# Mutational analysis of a nanobody against pyrin domain-containing protein 1

The target was pyrin domain-containing protein 1 from Crotalinae, the pit vipers, or possibly one domain of it.

Target sequence: MSVSVRDYIGKVLRDLTDDEFRRFKANLRDYQVGPGYENIPRGQLQNADALTVSDLLISYYCEDYAMEVASAVLMASNCMPQAQMLLGR

Starting nanobody (VHH) sequence: QVQLQESGGGLVQAGGSLRLSCAASGTTSSSFFMGWYRQAPGKERELVAGIFSFGGTYYADSVKSRFTISRDNAKNTVYLQMNSLKPEDTAVYYCAAYILFPGISEYWGQGTQVTVSS

Predicted starting complex, target first:
């Protein structure tokens, strides 16, 4: 694949409106992550743009789980078109 | 490659229950996400319920509290328990599986008809 998981997640997140992105970051902060993982701190998410959030997702969760977390949080944030974009990657 | 086989559809009276099953075969990877979509005549296909490999679930608002998705990893099977069925739930239900590696991303079952009579 020529497009990285980081860049693809970032592209999908840039498709969100400002209100949707704010909602996404709030829901990501509170998402119940699996055993052995920690939530991304609020301070790191607060002013992060789409590519920074993608970097954080990869750093905290690695590529496979980051895709799952991003997809689940998009669904929880009522951003179904963008969630389907990630699912069909 | 990956094949999805739905079962459990049929005709049921309003208020009744059905349990759909979707068995996945031909894969060496666990699916990243498995979900049930439905399509009624003249409508677009919609995601009804889904389950992620780490156990997270999604439900459409129209089916919350009535439908439950679950997974049996030993059998590579997901189930959709549909309770308190309404005529509005009448549709063809499709199982879909999304696999992250190696770039093949989605697979669909053939669909199973669910008909809820009043």
């Amino acid at each position: 694949m020529s497009v990285s998981v980081r860049d693809y997640i970032g592209k999908v997140l840039r498709d969100l409106t400002d209100d949707e992105f704010r909602r996404f970051k709030a829901n990501l902060r509170d998402y119940q992550v699996g055993p052995g993982y920690e939530n991304i701190p609020r301070g790191q998410l607060q002013n992060a743009d789409a590519l920074t959030v993608s970097d954080l997702l990869i750093s905290y969760y690695c590529e496979d789980y980051a895709m799952e977390v991003a997809s689940a949080v998009l669904m929880a944030s009522n951003c179904m078109p963008q969630a389907q974009m990630l699912l069909g990657r | 490659q990956v094949q999805l086989q739905e079962s459990g559809g049929g005709l049921v009276q309003a208020g009744g229950s059905l349990r759909l099953s979707c068995a996945a075969s031909g894969t060496t990877s666990s699916s990243f996400f498995m979900g049930w979509y439905r399509q009624a005549p003249g409508k677009e296909r919609e995601l009804v319920a889904g389950i992620f490999s780490f156990g997270g679930t999604y439900y459409a608002d129209s089916v919350k509290s009535r439908f439950t998705i679950s997974r049996d990893n030993a059998k590579n099977t997901v189930y959709l328990q549909m309770n308190s069925l309404k005529p509005e739930d009448t549709a063809v239900y499709y199982c879909a599986a999304y696999i992250l590696f190696p770039g093949i991303s989605e697979y669909w079952g053939q669909g199973t008809q669910v008909t809820v009579s009043s």

Residues are numbered sequentially along each chain, not by an antibody scheme. All structures and binding effects described here were computed, and none was measured.

The site was largely helical, combining the target's hydrophobic Met67, Met75, Met80 and Leu87 with polar Glu68 and Gln84. In the starting binder, Phe32 and Phe33 of CDR1 met target Leu87, while Phe52, Ser53 and Phe54 of CDR2 gathered around target Glu68. Binder Leu47 and Tyr58 covered target Met75 and Met80, and CDR3 reached target Met67 and Leu87. Each trial mutated the incumbent, the best binder up to that point, and was compared with it.

## Trial 1

The combination of p.Phe32Trp, p.Phe33Arg and p.Leu100Tyr ranked worse. The original residues had together covered target Met67, Glu68, Met75 and Leu87. Larger rings and a new charge may have suited this mostly nonpolar surface poorly, but the variant had no reliable pose in which to check.

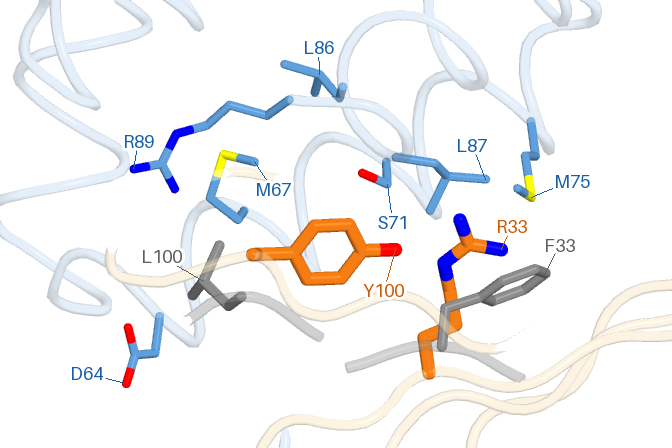
Mutations p.Leu100Tyr and p.Phe33Arg, laid onto the incumbent's pose near target Met67, Met75 and Leu87, with old side chains gray, new ones orange and target residues blue. These views use one predicted model apiece and draw its polar contacts as dashes; a bond that most other predictions lack is treated as absent in the text.

## Trial 2

With p.Phe52Tyr, p.Phe101Met and p.Ser105Glu, predicted binding was far weaker, and the pose became uncertain. Binder Phe52 had rested against target Glu68, Ser71, Ala72 and Met75, whereas the two CDR3 residues had made no consistent contact. Suspicion therefore fell on position 52, although this trial did not isolate it.

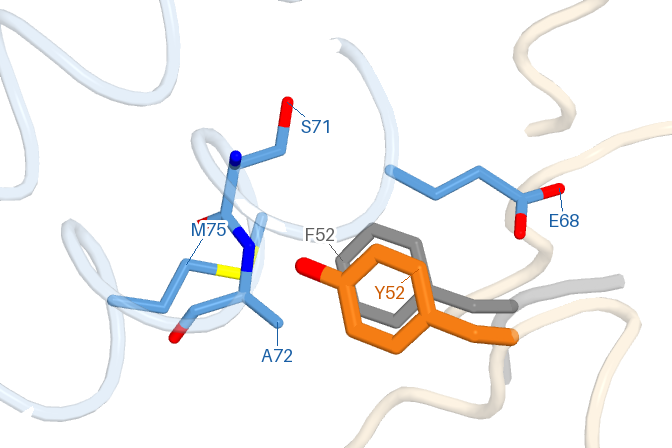
Mutation p.Phe52Tyr beside target Glu68, Ser71, Ala72 and Met75.

## Trial 3

The calculation disfavored p.Phe33Trp, p.Phe54Tyr and p.Leu100Ala together. Two contacting rings grew, while the leucine that had touched target Met67 shrank to a methyl side chain. Either crowding or lost packing was plausible, and no dependable pose emerged to distinguish them.

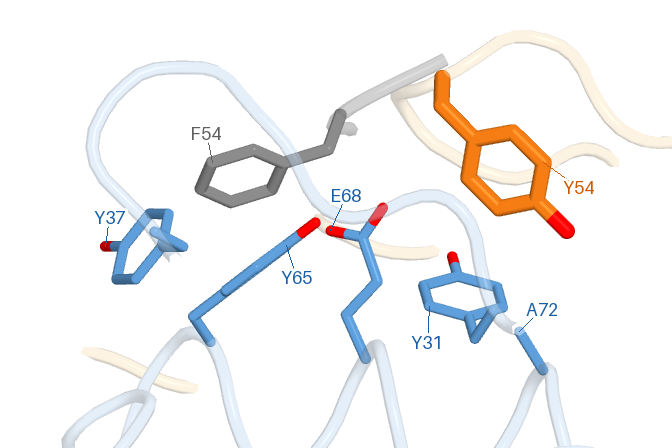
Mutation p.Phe54Tyr near target Tyr65, Glu68 and Ala72.

## Trial 4

Introducing p.Ser53Arg, p.Phe54Ser and p.Phe101Asn was predicted to be harmless, with no clear gain. Binder Arg53 exchanged hydrogen bonds to target Glu68 for a salt bridge with target Asp64. Binder Ser54 lost the ring's packing on target Tyr65 but kept the backbone bond to Glu68 and added another hydrogen bond there. Position 101 still made no steady contact. Polar interactions apparently could compensate along this acidic edge, and the starting design remained the incumbent.

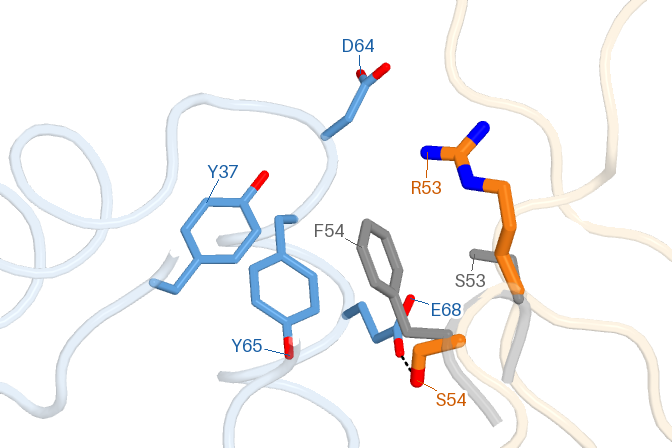
Mutations p.Phe54Ser and p.Ser53Arg near target Asp64, Tyr65 and Glu68.

## Trial 5

A variant carrying p.Phe54Asn, p.Tyr58Phe and p.Ser105Thr was much less likely to bind, by the model. It lost the ring beside target Tyr65 and the hydroxyl of the tyrosine covering target Met75 and Met80. No pose was trustworthy, and the earlier contacts did not explain so large a decline.

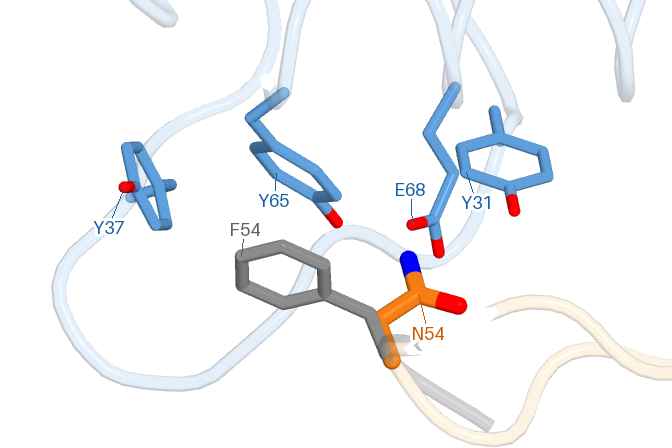
Mutation p.Phe54Asn, laid onto the incumbent's pose near target Tyr65 and Glu68.

## Trial 6

Together, p.Phe32Leu, p.Tyr58Asn and p.Leu100Ile were predicted to be harmful. They removed aromatic rings from over target Met67, Leu87, Met75 and Met80, and reshaped another Met67 contact. Poorer hydrophobic coverage was a possible cause, though the variant could not be placed with confidence.

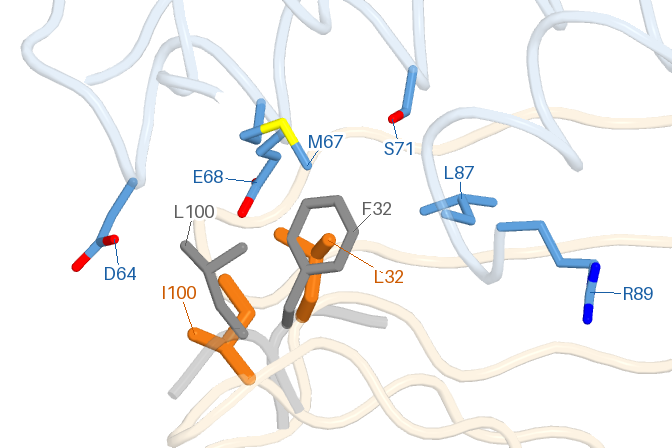
Mutations p.Phe32Leu and p.Leu100Ile near target Met67, Glu68 and Leu87.

## Trial 7

The single mutation p.Tyr98Ser was strongly favored by the calculation. The CDR3 tyrosine had packed against target Leu87 and Gly88. Serine still touched Leu87, but also hydrogen-bonded to its backbone and to target Arg89, while binder Glu106 gained contact with target Gly88. A small polar residue probably let the target's terminal segment settle closer. This variant became the incumbent.

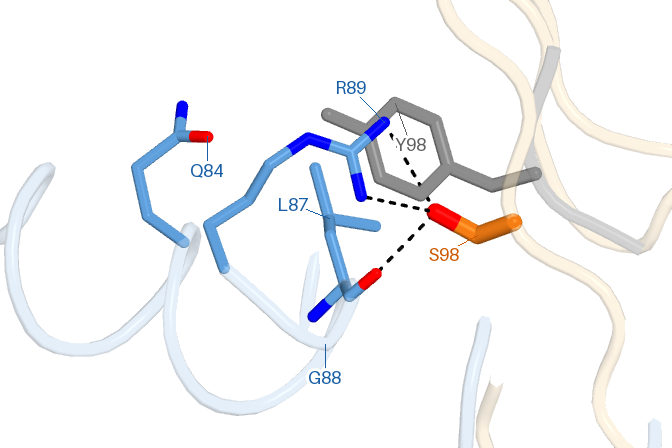
Mutation p.Tyr98Ser beside target Gln84, Leu87, Gly88 and Arg89.

## Trial 8

On its own, p.Phe52Tyr ranked far worse and left no credible pose. The only addition was a hydroxyl on the ring lying against target Ser71, Ala72 and Met75. That suggested a close fit with little room for an extra polar atom, and this mutation could have accounted for the outcome of trial 2.

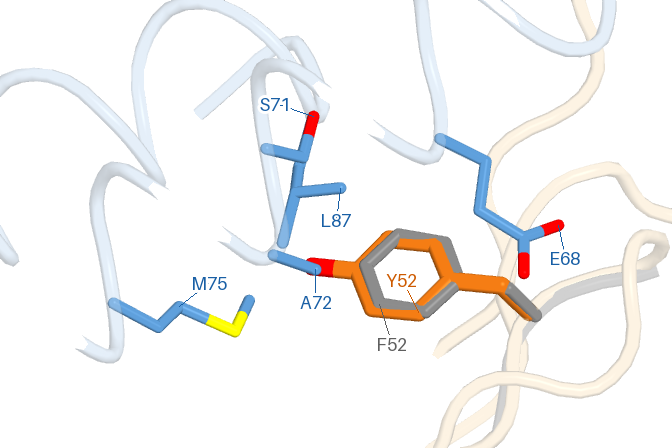
Mutation p.Phe52Tyr, laid onto the incumbent's pose beside target Glu68, Ser71, Ala72 and Met75.

## Trial 9

Predicted binding fell sharply with p.Phe52Tyr, p.Phe54Trp and p.Glu106Asp, and the pose was unresolved. Binder Glu106 had formed a salt bridge with target Arg89, which a shorter aspartate might struggle to reach. Since Tyr52 was damaging alone, however, neither accompanying mutation could be judged.

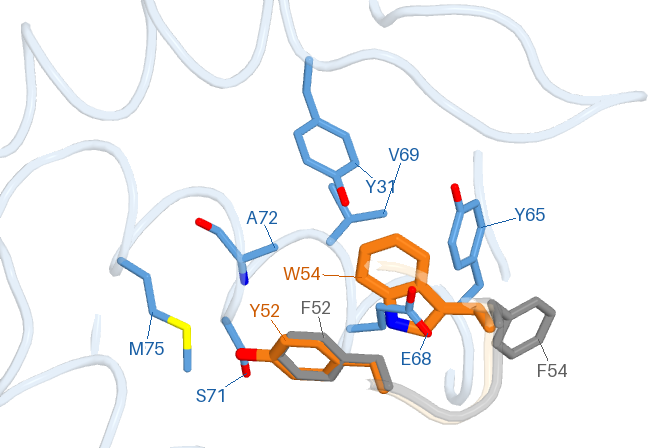
Mutations p.Phe52Tyr and p.Phe54Trp, laid onto the incumbent's pose near target Tyr65, Glu68, Ala72 and Met75.

## Trial 10

The set p.Ser53Ala, p.Pro102Gly and p.Ile104Val was predicted to be helpful. Binder Ser53 had only grazed target Glu68 in the incumbent, whereas Ala53 made a backbone hydrogen bond to it. Binder Val104 kept the packing on target Leu87 and Gly88 but no longer reached target Tyr8. Glycine at 102, like proline, made no stable contact, though it may have relaxed CDR3. No single mutation could be credited, and all three passed into the new incumbent.

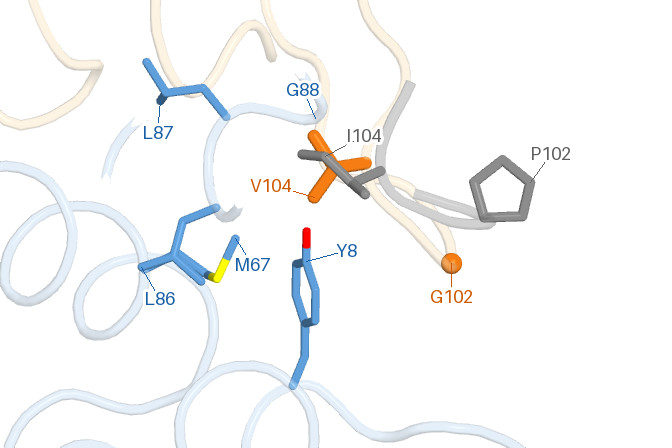
Mutations p.Ile104Val and p.Pro102Gly near target Tyr8, Leu87 and Gly88.

## Trial 11

Combining p.Phe32Ile, p.Ala97Tyr and p.Ser98Asp made the design less likely to bind, by the model. Binder Asp98 formed a salt bridge with target Arg89 but gave up the bond to the Leu87 backbone, and Tyr97, like alanine, hardly met Arg89. Binder Ile32 merely brushed target Leu87, while binder Phe101 took over the former Phe32 contacts and Leu100 lost its packing. The new charge pair seemingly did not offset these disruptions.

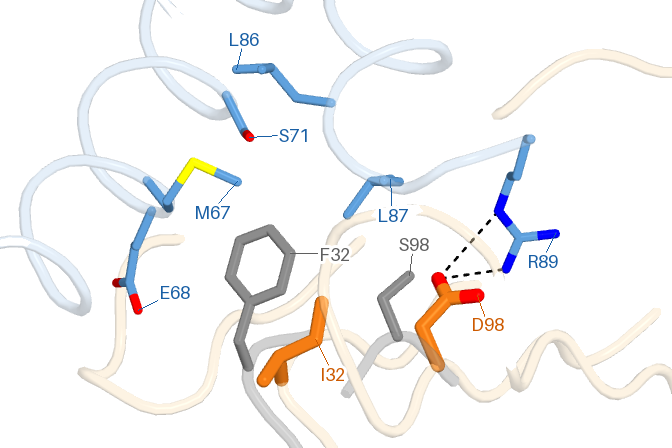
Mutations p.Phe32Ile and p.Ser98Asp near target Met67, Leu87 and Arg89.

## Trial 12

Mutation p.Ser31Ile ranked about level with the incumbent and was not retained. Neither side chain at this CDR1 position held a contact with the target, so the added hydrophobic surface presumably had nothing to cover. Contacts elsewhere shifted without net effect.

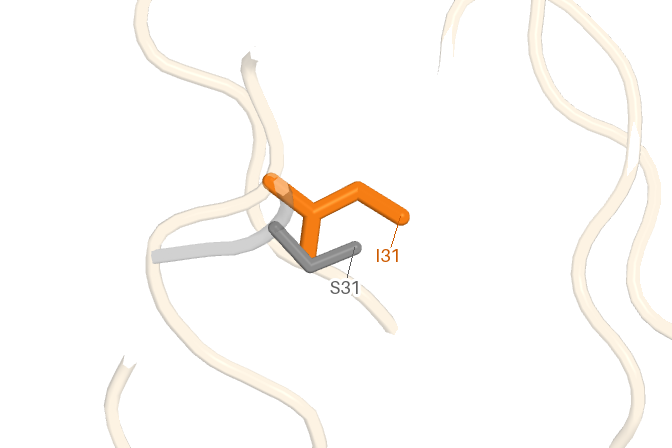
Mutation p.Ser31Ile, with no target residue close enough to be drawn.

## Trial 13

With p.Phe54His, predicted binding was essentially unchanged, and the incumbent stood. Histidine lost contact with target Asp64 but preserved the packing on Tyr65 and Glu68 and the backbone bond to Glu68. It also added a hydrogen bond to that glutamate, while binder Gly56 lost one. As in trial 4, this position accommodated a polar partner for the carboxylate.

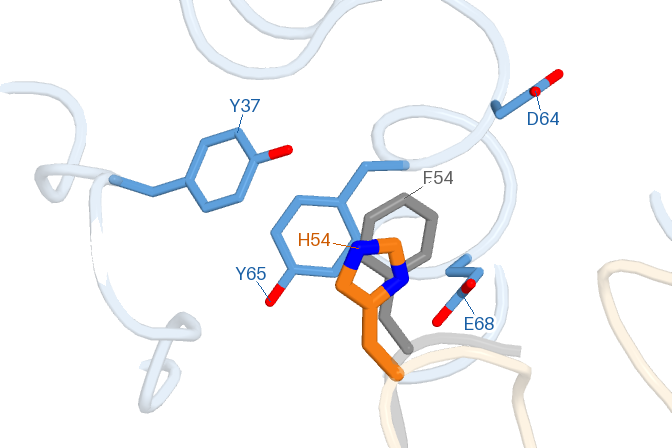
Mutation p.Phe54His beside target Asp64, Tyr65 and Glu68.

## Trial 14

The calculation strongly disfavored p.Phe52Ser, p.Phe54Ile and p.Val104Thr and gave no reliable pose. Both CDR2 phenylalanines were lost, and a hydroxyl entered the CDR3 contact with target Leu87. Removing the ring at position 52 was a likely contributor, but the effects were inseparable.

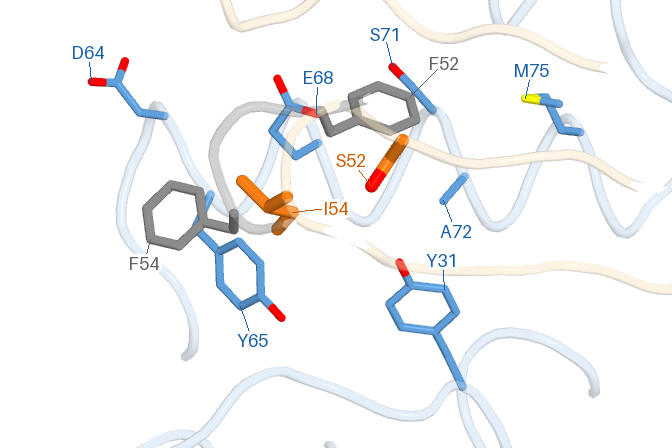
Mutations p.Phe52Ser and p.Phe54Ile near target Tyr65, Glu68, Ala72 and Met75.

## Trial 15

The reversion p.Ser98Tyr ranked far worse. Tyrosine still touched target Leu87, but the hydrogen bonds to that residue's backbone and to target Arg89 disappeared, as did the packing of binder Glu106 on Arg89. This mirrored trial 7 and supported the need for a compact hydrogen-bonding residue here.

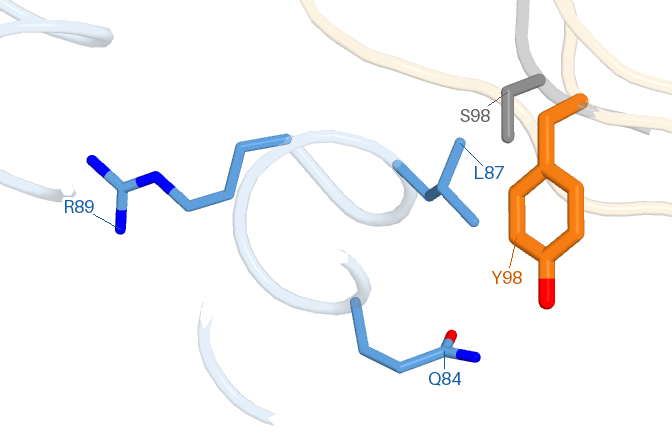
Mutation p.Ser98Tyr beside target Gln84, Leu87 and Arg89.

## Trial 16

Mutation p.Phe52Ile was predicted to be very harmful, leaving the binding mode undefined. Isoleucine retained hydrophobicity, but its short, branched shape probably could not replace a flat ring spanning the helix from target Glu68 to Met75.

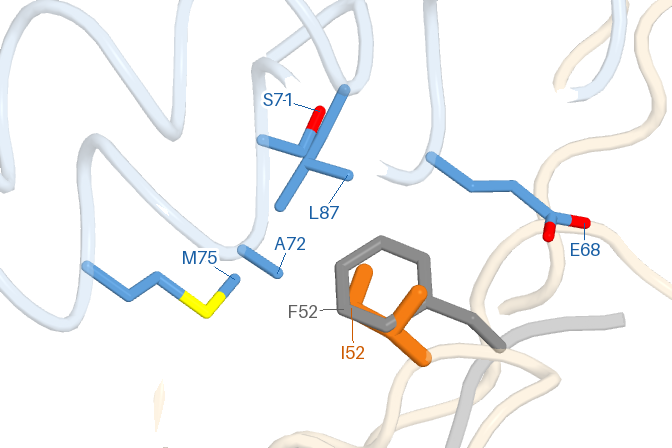
Mutation p.Phe52Ile beside target Glu68, Ser71, Ala72 and Met75.

## Trial 17

Predicted binding was much weaker with p.Phe52Leu. Leucine reached target Glu68 and Ala72 but not Ser71 or Met75, and neighboring CDR2 contacts with target Asp64 and Glu68 were lost. Taken with the other substitutions here, this implied that the site required the shape of phenylalanine as well as its nonpolar character.

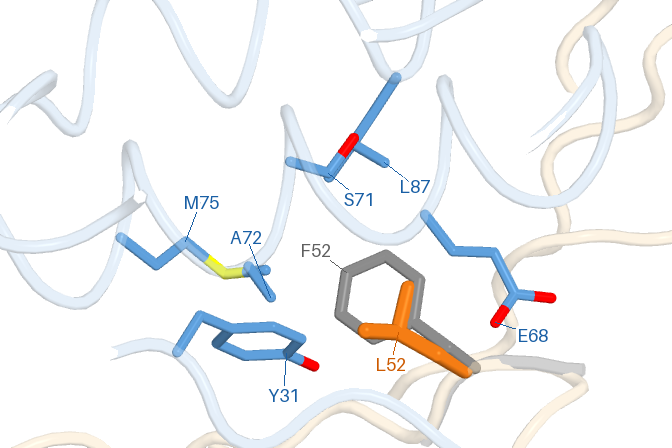
Mutation p.Phe52Leu beside target Glu68, Ser71, Ala72 and Met75.

## What the predictions favor

The best design was that of trial 10, carrying p.Ser53Ala, p.Tyr98Ser, p.Pro102Gly and p.Ile104Val. It ranked far above the start, with a confidently predicted interface.

Final sequence: QVQLQESGGGLVQAGGSLRLSCAASGTTSSSFFMGWYRQAPGKERELVAGIFAFGGTYYADSVKSRFTISRDNAKNTVYLQMNSLKPEDTAVYYCAASILFGGVSEYWGQGTQVTVSS

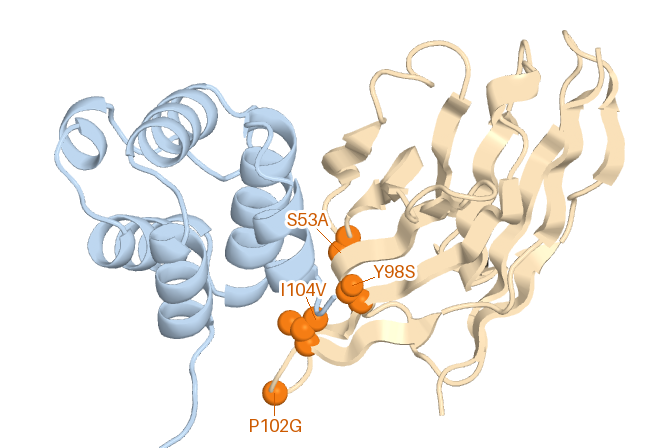
The final complex, with the target pale blue, the binder pale orange and side chains that differ from the start as orange spheres.

The predictions most clearly favored phenylalanine at binder position 52, against target Ser71, Ala72 and Met75, and serine at 98, bonding to target Arg89 and the Leu87 backbone. Binder Glu106 and framework Tyr37 also engaged Arg89. Binder Phe32, Phe33, Leu47, Tyr58, Leu100 and Val104 covered the target's methionines and Leu87, although none was tested alone. Target Glu68 took backbone hydrogen bonds from CDR2, where position 54 accepted phenylalanine or histidine.

The calculations argued against tyrosine or aliphatic residues at 52, against a bulky ring at 98 and, less decisively, against altering several hydrophobic contacts at once. They favored close nonpolar coverage of the helical face, bordered by hydrogen bonds to target Glu68 and Arg89.